# Mutating a nanobody against a Gluconobacter endonuclease

The starting design was a nanobody that rested all three CDR loops on an endonuclease from Gluconobacter, covering one helix and some nearby loops.

Target: MAARLLEERGLTILARRLRTPYGELDLLATDSEWLIAVEVKQRRSLRESASCLTVRQSRRLMEAFEYILLTKPEWNRPNTRFDLIVVDLSGQARRIQDALRQF

Starting nanobody: EVQLVESGGGLVQPGGSLRLSCAASGFRFDWYAMYWVRQAPGKGLEWVATILAFRGATYYVDSVKGRFTISRDNAKKSLYLQMNSLRAEDTAVYYCARGRAMLAINIYSVEGIAYRGQGTLVTVSS

Here is the predicted structure of the unmutated complex.
């Protein structure tokens, strides 16, 4: 579901459930300009999407992503971003681009 | 808006020391890798040092390694460059810089820089 949404937007999936010493990244997607870490959350409704990530969880995800950037230079792109995909119980999804910016 | 204001430049003799400071505002400083870059007279922009946001790892161009130390104070939203054993070839305008996105992808180059201040001049002459 989430990976397909990213591919429909022209992104290539580089990795899924990518483990690091600082935590697991759900998805890592890329194009020529961007390397994007994507967190996938399931909630009862898409209205909960703005509250899906805590500051603590977000920092851990950023530490994991930083680790990947240092250890996988072949995935290097000019820009990085964190996106959130929230999926409700009906399978509807909303992508929140740059979801950690609000912190 | 992103603002970066450098200070601490000046005239110094070879072998001397200077400490550069950069006051940052308009963004969540502790979530971004930060850079020092420099531009010598008549030359292009050269990467000098990078400090990462979360682990605080530091990286330096070979010509300054062992002489310069990048550091940050996230509470004060400040970036620093301690420059020791200065040489004539270190003469340049030094810029505090930030990338477009939070993490540093191009940690060894100027390629990922989106914001920089007006710079502070360092002149090393005998």
């Amino acid at each position: 579901m989430a990976a397909r949404l990213l591919e429909e937007r022209g992104l290539t999936i580089l990795a899924r459930r990518l483990r690091t010493p600082y935590g697991e990244l759900d998805l890592l997607a890329t194009d020529s300009e961007w390397l994007i870490a994507v967190e996938v959350k399931q909630r009862r409704s898409l209205r909960e999407s703005a509250s899906c990530l805590t500051v603590r969880q977000s920092r851990r995800l950023m530490e994991a992503f930083e680790y990947i950037l240092l250890t996988k230079p072949e995935w290097n792109r000019p820009n990085t971003r964190f996106d959130l995909i929230v999926v409700d119980l009906s399978g509807q999804a909303r992508r929140i681009q740059d979801a950690l910016r609000q912190f | 808006e992103v603002q970066l204001v450098e200070s601490g430049g000046g005239l110094v003799q070879p072998g001397g020391s200077l400490r550069l400071s950069c006051a940052a505002s308009g963004f969540r400083f502790d979530w971004y890798a930060m850079y020092w870059v420099r531009q010598a007279p008549g030359k292009g922009l050269e990467w000098v040092a990078t400090i990462l946001a979360f682990r605080g790892a530091t990286y330096y161009v070979d010509s300054v390694k062992g002489r310069f130390t990048i550091s940050r104070d996230n509470a004060k939203k400040s970036l620093y460059l301690q420059m020791n054993s200065l040489r004539a070839e270190d003469t340049a305008v030094y810029y505090c810089a930030r990338g477009r996105a939070m993490l540093a992808i191009n940690i060894y180059s100027v390629e990922g820089i989106a914001y920089r201040g007006q710079g502070t001049l360092v002149t090393v002459s005998s």

Numbering is sequential along each chain, not by an antibody scheme. The binder's W31, F54, M102 and L103 gathered around target M62, while the CDR2 backbone hydrogen-bonded to target E66. On the flanks, binder D30 formed a salt bridge with target R59, and binder I105 lay against target L69, N76, R77 and T80.

All structures and binding effects here came from modelling and scoring complexes, not from measurement. Each variant mutated the incumbent, the best nanobody up to that point.

## 1. L52K, R55V

With L52K and R55V, predicted affinity was essentially unchanged, and the incumbent stayed. Lysine kept leucine's contacts with target E66 and L70, plausibly through its hydrocarbon stem. Valine gave up a hydrogen bond to target Y22 but added packing on Y67 and L70, so gains and losses may have cancelled.

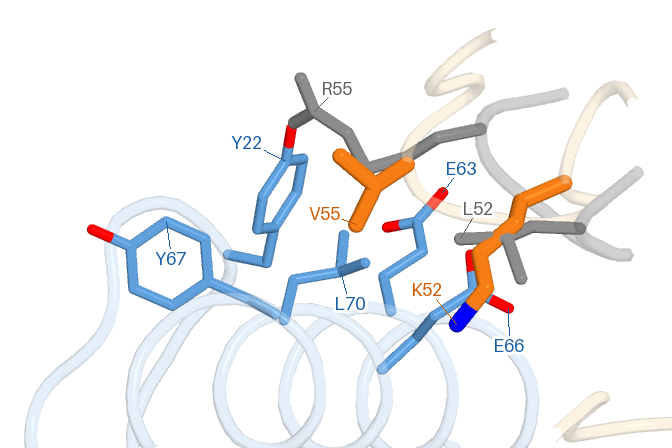
L52K and R55V near target Y22, E66 and L70, with old side chains gray, new ones orange and target residues blue. Throughout, dashed lines are the polar contacts of just the one model drawn; some don't hold up in repeat predictions, and the text doesn't count them.

## 2. R100V, L103W

R100V with L103W was far inferior by the score, and the variant could not be placed reliably. Binder R100 had only grazed target N79, whereas L103 had nestled among target M62, F65, E66 and L69. Tryptophan may have been too bulky there.

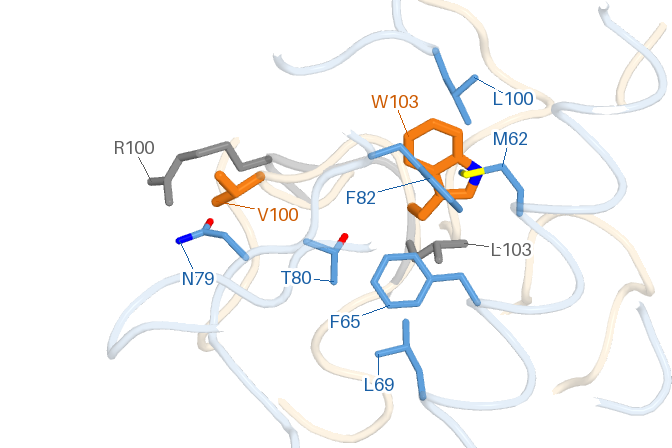
L103W and R100V overlaid on the incumbent's pose, near target M62, F65, L69 and N79.

## 3. F54R, R100S, I105N

Predicted affinity decreased sharply with F54R, R100S and I105N, and no dependable complex emerged. The binder's F54 ring had covered target R59, M62, E63 and E66. Making both it and I105 polar probably sacrificed too much hydrophobic contact.

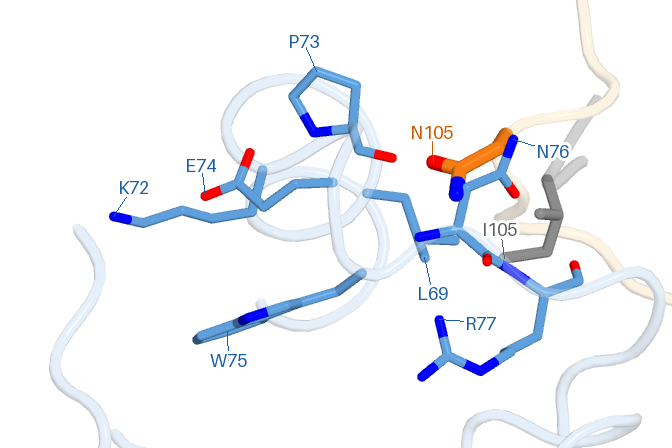
I105N overlaid on the incumbent's pose, near target L69, N76 and R77.

## 4. W31D, F54V, I105E

W31D, F54V and I105E were computed to be highly unfavorable. The binding geometry was uncertain, but both aromatic rings beside target M62 were gone, and two new carboxylates would be costly to bury where hydrophobic side chains had sat.

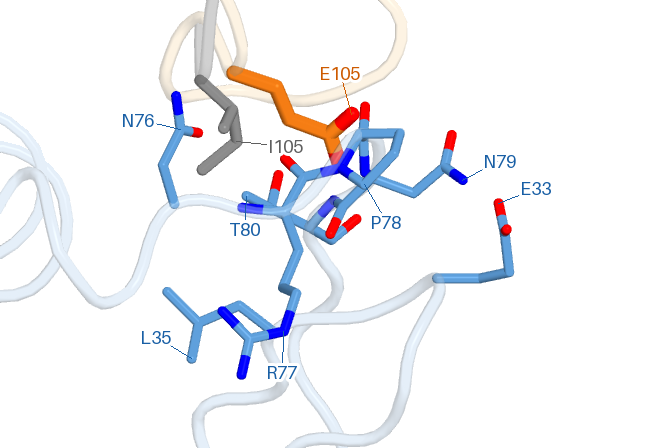
I105E overlaid on the incumbent's pose, beside target N76 through T80.

## 5. W31Y, R55W, I105E

The variant carrying W31Y, R55W and I105E was inferior by the score. It shared I105E with the previous one but kept rings at binder positions 31 and 54, perhaps explaining the smaller loss. Without a trustworthy pose, that remained a guess.

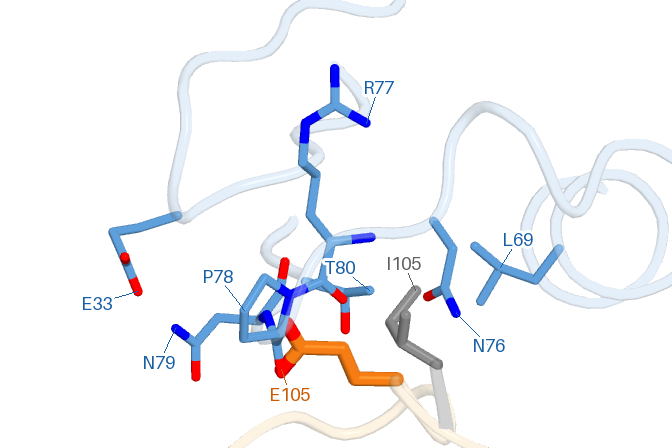
I105E overlaid on the incumbent's pose, near target E33, L69 and N76 through T80.

## 6. R55S, A101N, I105T

Predicted affinity increased with R55S, A101N and I105T, and all three were carried forward. Serine lost arginine's contact with target Y22 but added a hydrogen bond to E66 alongside the backbone one; a short hydroxyl suits a nearby carboxylate. Asparagine brushed target P78 through T80, while threonine shed isoleucine's packing and kept the backbone bond to target N76. The serine bond was a plausible cause, though it was not tested alone.

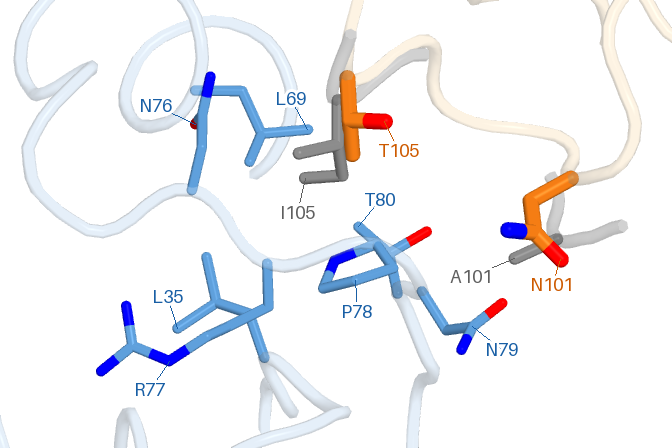
I105T and A101N beside target L69 and N76 through T80.

## 7. G26V, L103S

G26V and L103S together were computed to be unfavorable. Binder position 26 had no stable contact before or after. Serine at 103 lost all of leucine's packing on target M62, F65, E66 and L69, suggesting that this largely hydrophobic patch needed a nonpolar partner.

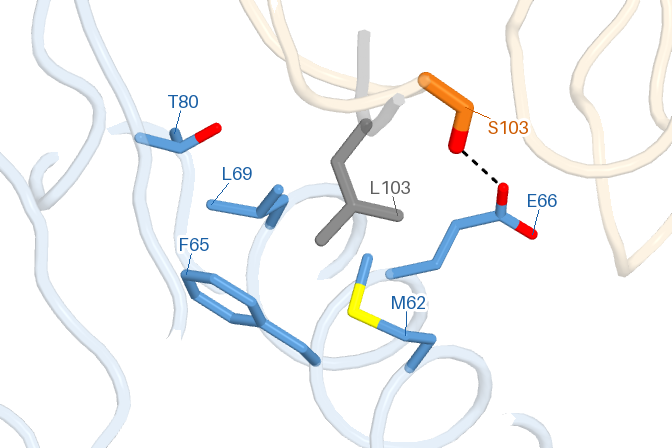
L103S facing target M62, F65, E66 and L69.

## 8. R28N, N101P

R28N plus N101P was far inferior by the score and gave no reliable pose. The old side chains had only skimmed target Q102 and P78 through T80, respectively, so contacts did not explain the loss. Proline may have distorted CDR3.

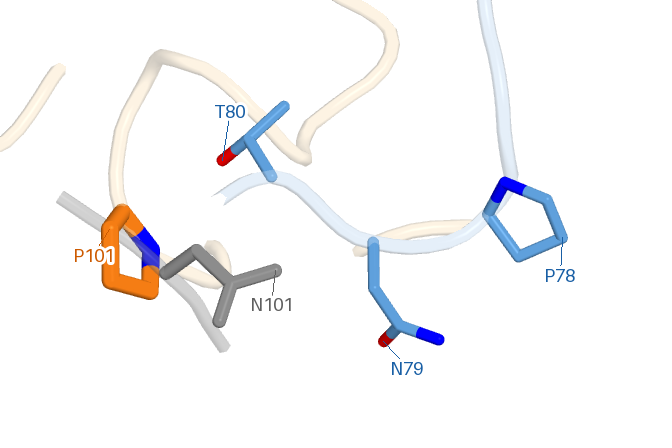
N101P overlaid on the incumbent's pose, beside target P78, N79 and T80.

## 9. W31H, A53E, F54G

W31H, A53E and F54G brought a large decrease in predicted affinity, leaving the nanobody's placement unresolved. Glycine removed the ring lying along the target helix. The new glutamate also occupied a position whose backbone had bonded to target E66, so charge repulsion may have contributed.

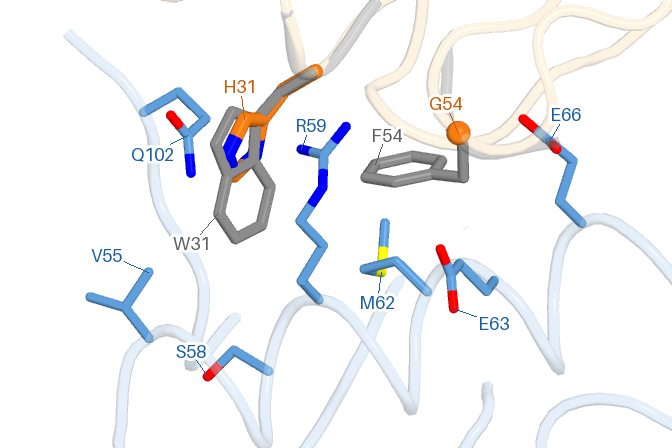
W31H and F54G overlaid on the incumbent's pose, near target R59, M62 and E66.

## 10. W31F, M102G, T105V

The combination of W31F, M102G and T105V was computed to be strongly unfavorable. Phenylalanine still touched target R59 and M62, and valine traded the bond to target N76 for packing on L69 and T80. Glycine lost nearly all of methionine's contact with target M62 and L100, making it the likeliest culprit.

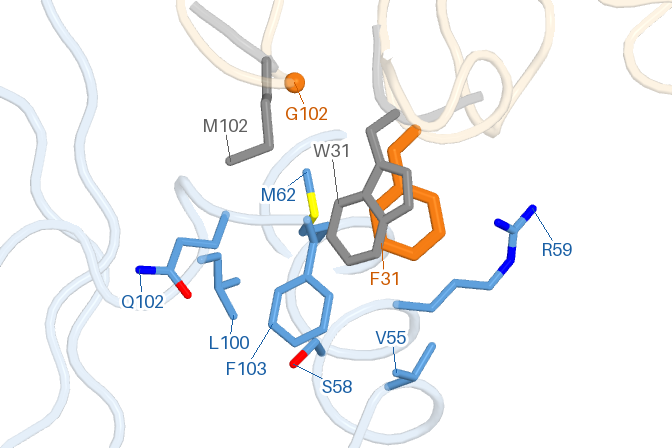
W31F and M102G near target R59, M62, L100 and F103.

## 11. F54N, Y59E

Predicted affinity decreased steeply with F54N and Y59E, and no convincing complex formed in the model. Binder Y59 had only brushed target L70, so the loss of F54's broad contact seemed more important. Every variant replacing that ring had fared badly, though always alongside other mutations.

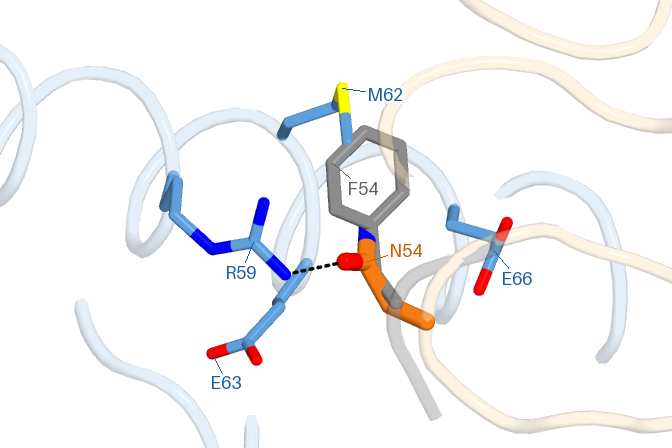
F54N against target R59, M62, E63 and E66.

## 12. W31F, I107P

W31F with I107P was superior by the score and became the incumbent. The smaller ring retained contact with target R59 and M62, and binder N101 now settled against target N79. Proline made no lasting contact where isoleucine had grazed target L70, but may have stiffened CDR3. Neither mutation could take sole credit, although W31F now looked an unlikely cause of the loss in variant 10.

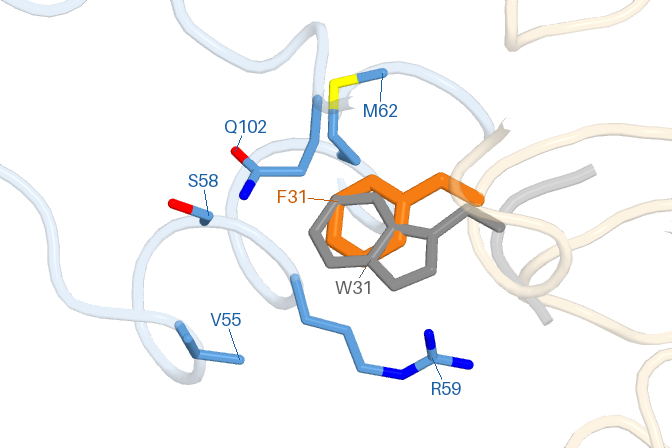
W31F beside target S58, R59 and M62.

## 13. F31R, T105N

F31R and T105N were computed to be very unfavorable. Arginine left target R59 and M62 for the terminal F103, and binder R28 lost a bond to the backbone of target L100. Asparagine added hydrogen bonds to the target backbone at R77 and P78, but these apparently could not make up for the missing ring.

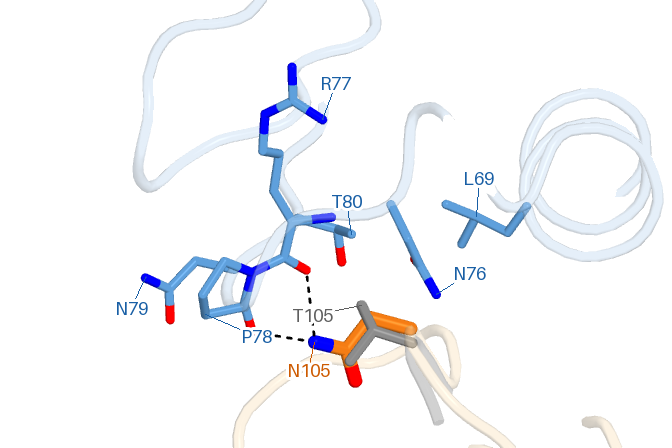
T105N beside target N76, R77 and P78.

## 14. N101Q, M102P

N101Q with M102P was about level by the score, so neither was kept. Glutamine moved a hydrogen bond from the backbone of target P78 to that of T80. Proline lost target L100 and R101 but, unlike the earlier glycine, still pressed against M62, which may have been the more valuable contact.

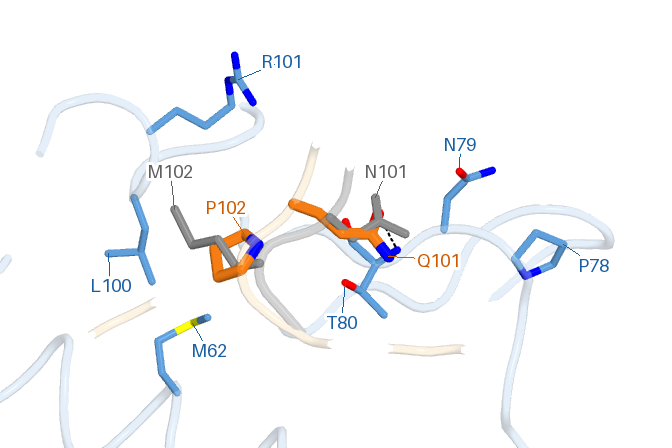
N101Q and M102P near target M62, P78, T80 and L100.

## 15. F54R, L103K, T105I

Predicted affinity decreased greatly with F54R, L103K and T105I. No pose could be trusted, but binder F54 and L103 had both covered target M62 and E66. Positive charges might seem suited to that glutamate, yet they probably could not replace the nonpolar packing.

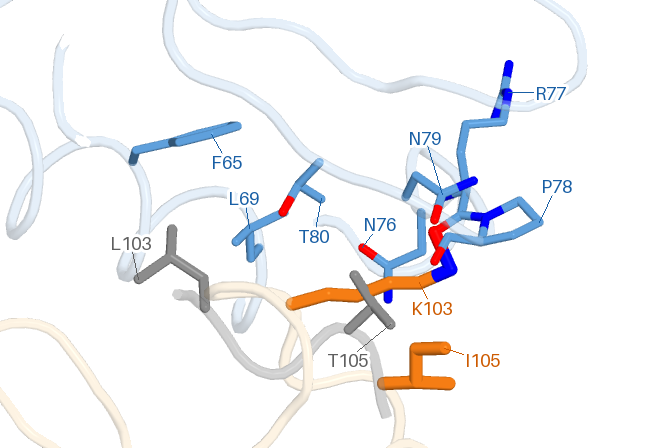
L103K and T105I overlaid on the incumbent's pose, near target F65, L69 and T80.

## 16. L52R, L103V

L52R and L103V were computed to be favorable, and both entered the incumbent. Arginine preserved the packing on target E66 and L70 while adding a salt bridge to E66. Valine lost target M62, kept F65, E66 and L69, and gained packing and a backbone hydrogen bond at T80. Its shorter side chain may have let CDR3 approach the target strand. Binder A53 also switched its backbone bond from target E66 to R59, so the gain may have reflected a wider adjustment.

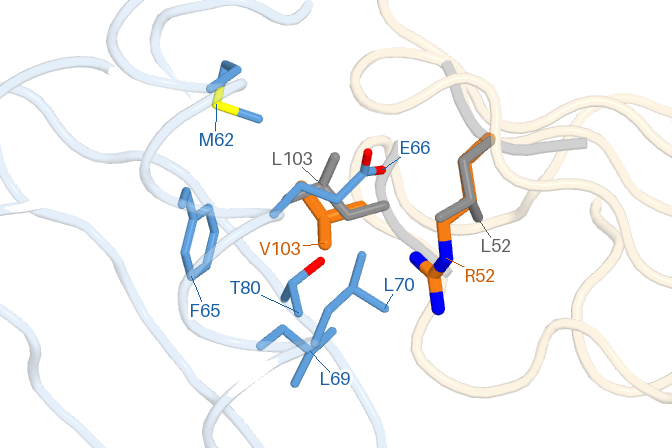
L103V and L52R near target F65, E66, L69, L70 and T80.

## 17. M102V, V103L

M102V with the reversion V103L was far inferior by the score. The backbone bond to target T80 shifted from binder position 103 to 102, which lost its contact with target L100. Binder R28, D30 and Y32 also lost hydrogen bonds. Since leucine had served in earlier incumbents, the branched valine at 102 may have unsettled the fit.

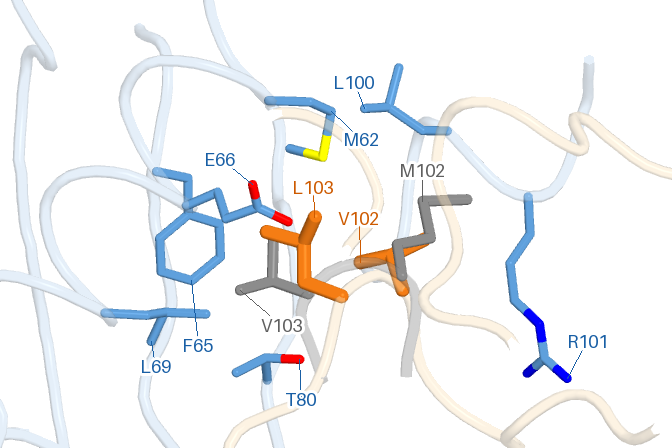
V103L and M102V near target M62, F65, T80 and L100.

## 18. F27I, R52V

F27I and R52V produced a large decrease in predicted affinity. Valine still touched target E66 and L70 but could not form the salt bridge, and isoleucine lost a faint contact with target F103. Earlier incumbents had managed without that bridge, so altered support for CDR1 may also have mattered: binder F31 and Y32 lost contacts with target L100 and R101, respectively.

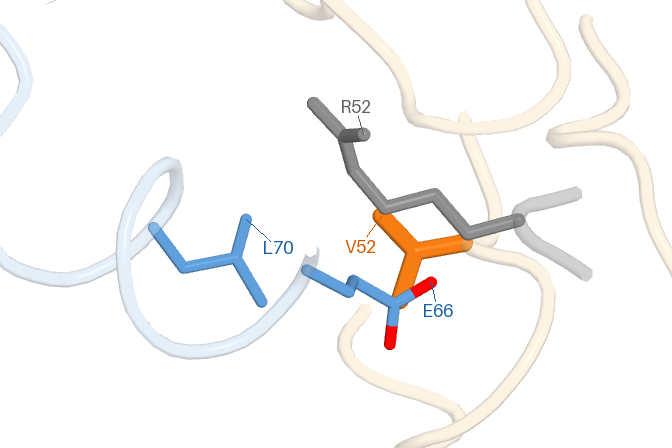
R52V beside target E66 and L70.

## The final design and what the target wants

Variant 16 was the overall best, far superior to the start by the score and with a confidently predicted interface. It carried W31F, L52R, R55S, A101N, L103V, I105T and I107P.

Final nanobody: EVQLVESGGGLVQPGGSLRLSCAASGFRFDFYAMYWVRQAPGKGLEWVATIRAFSGATYYVDSVKGRFTISRDNAKKSLYLQMNSLRAEDTAVYYCARGRNMVATNPYSVEGIAYRGQGTLVTVSS

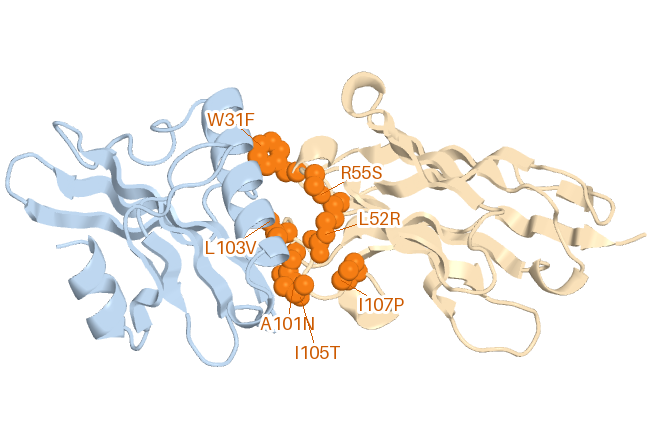
The final complex, with the target pale blue, the binder pale orange and side chains that differ from the start as orange spheres.

The predictions favored hydrophobic cover over target M62, F65 and L69. On the binder, that meant phenylalanine at 54, an aromatic ring at 31, methionine at 102 (proline was tolerated in one pairing) and valine or leucine at 103.

Around that core, they favored polar partners. Binder R52 and S55 engaged target E66, D30 paired with target R59, and N101 and T105 hydrogen-bonded along target N76 through T80. Proline at binder position 107 may have helped through loop shape.

Because mutations always came in groups, these preferences were inferences. The predictions argued against charged or small residues at binder positions 31 and 54, glycine or valine at 102, proline at 101, and polar or very bulky side chains at 103. New hydrogen bonds and salt bridges accompanied gains only when the hydrophobic core stayed covered.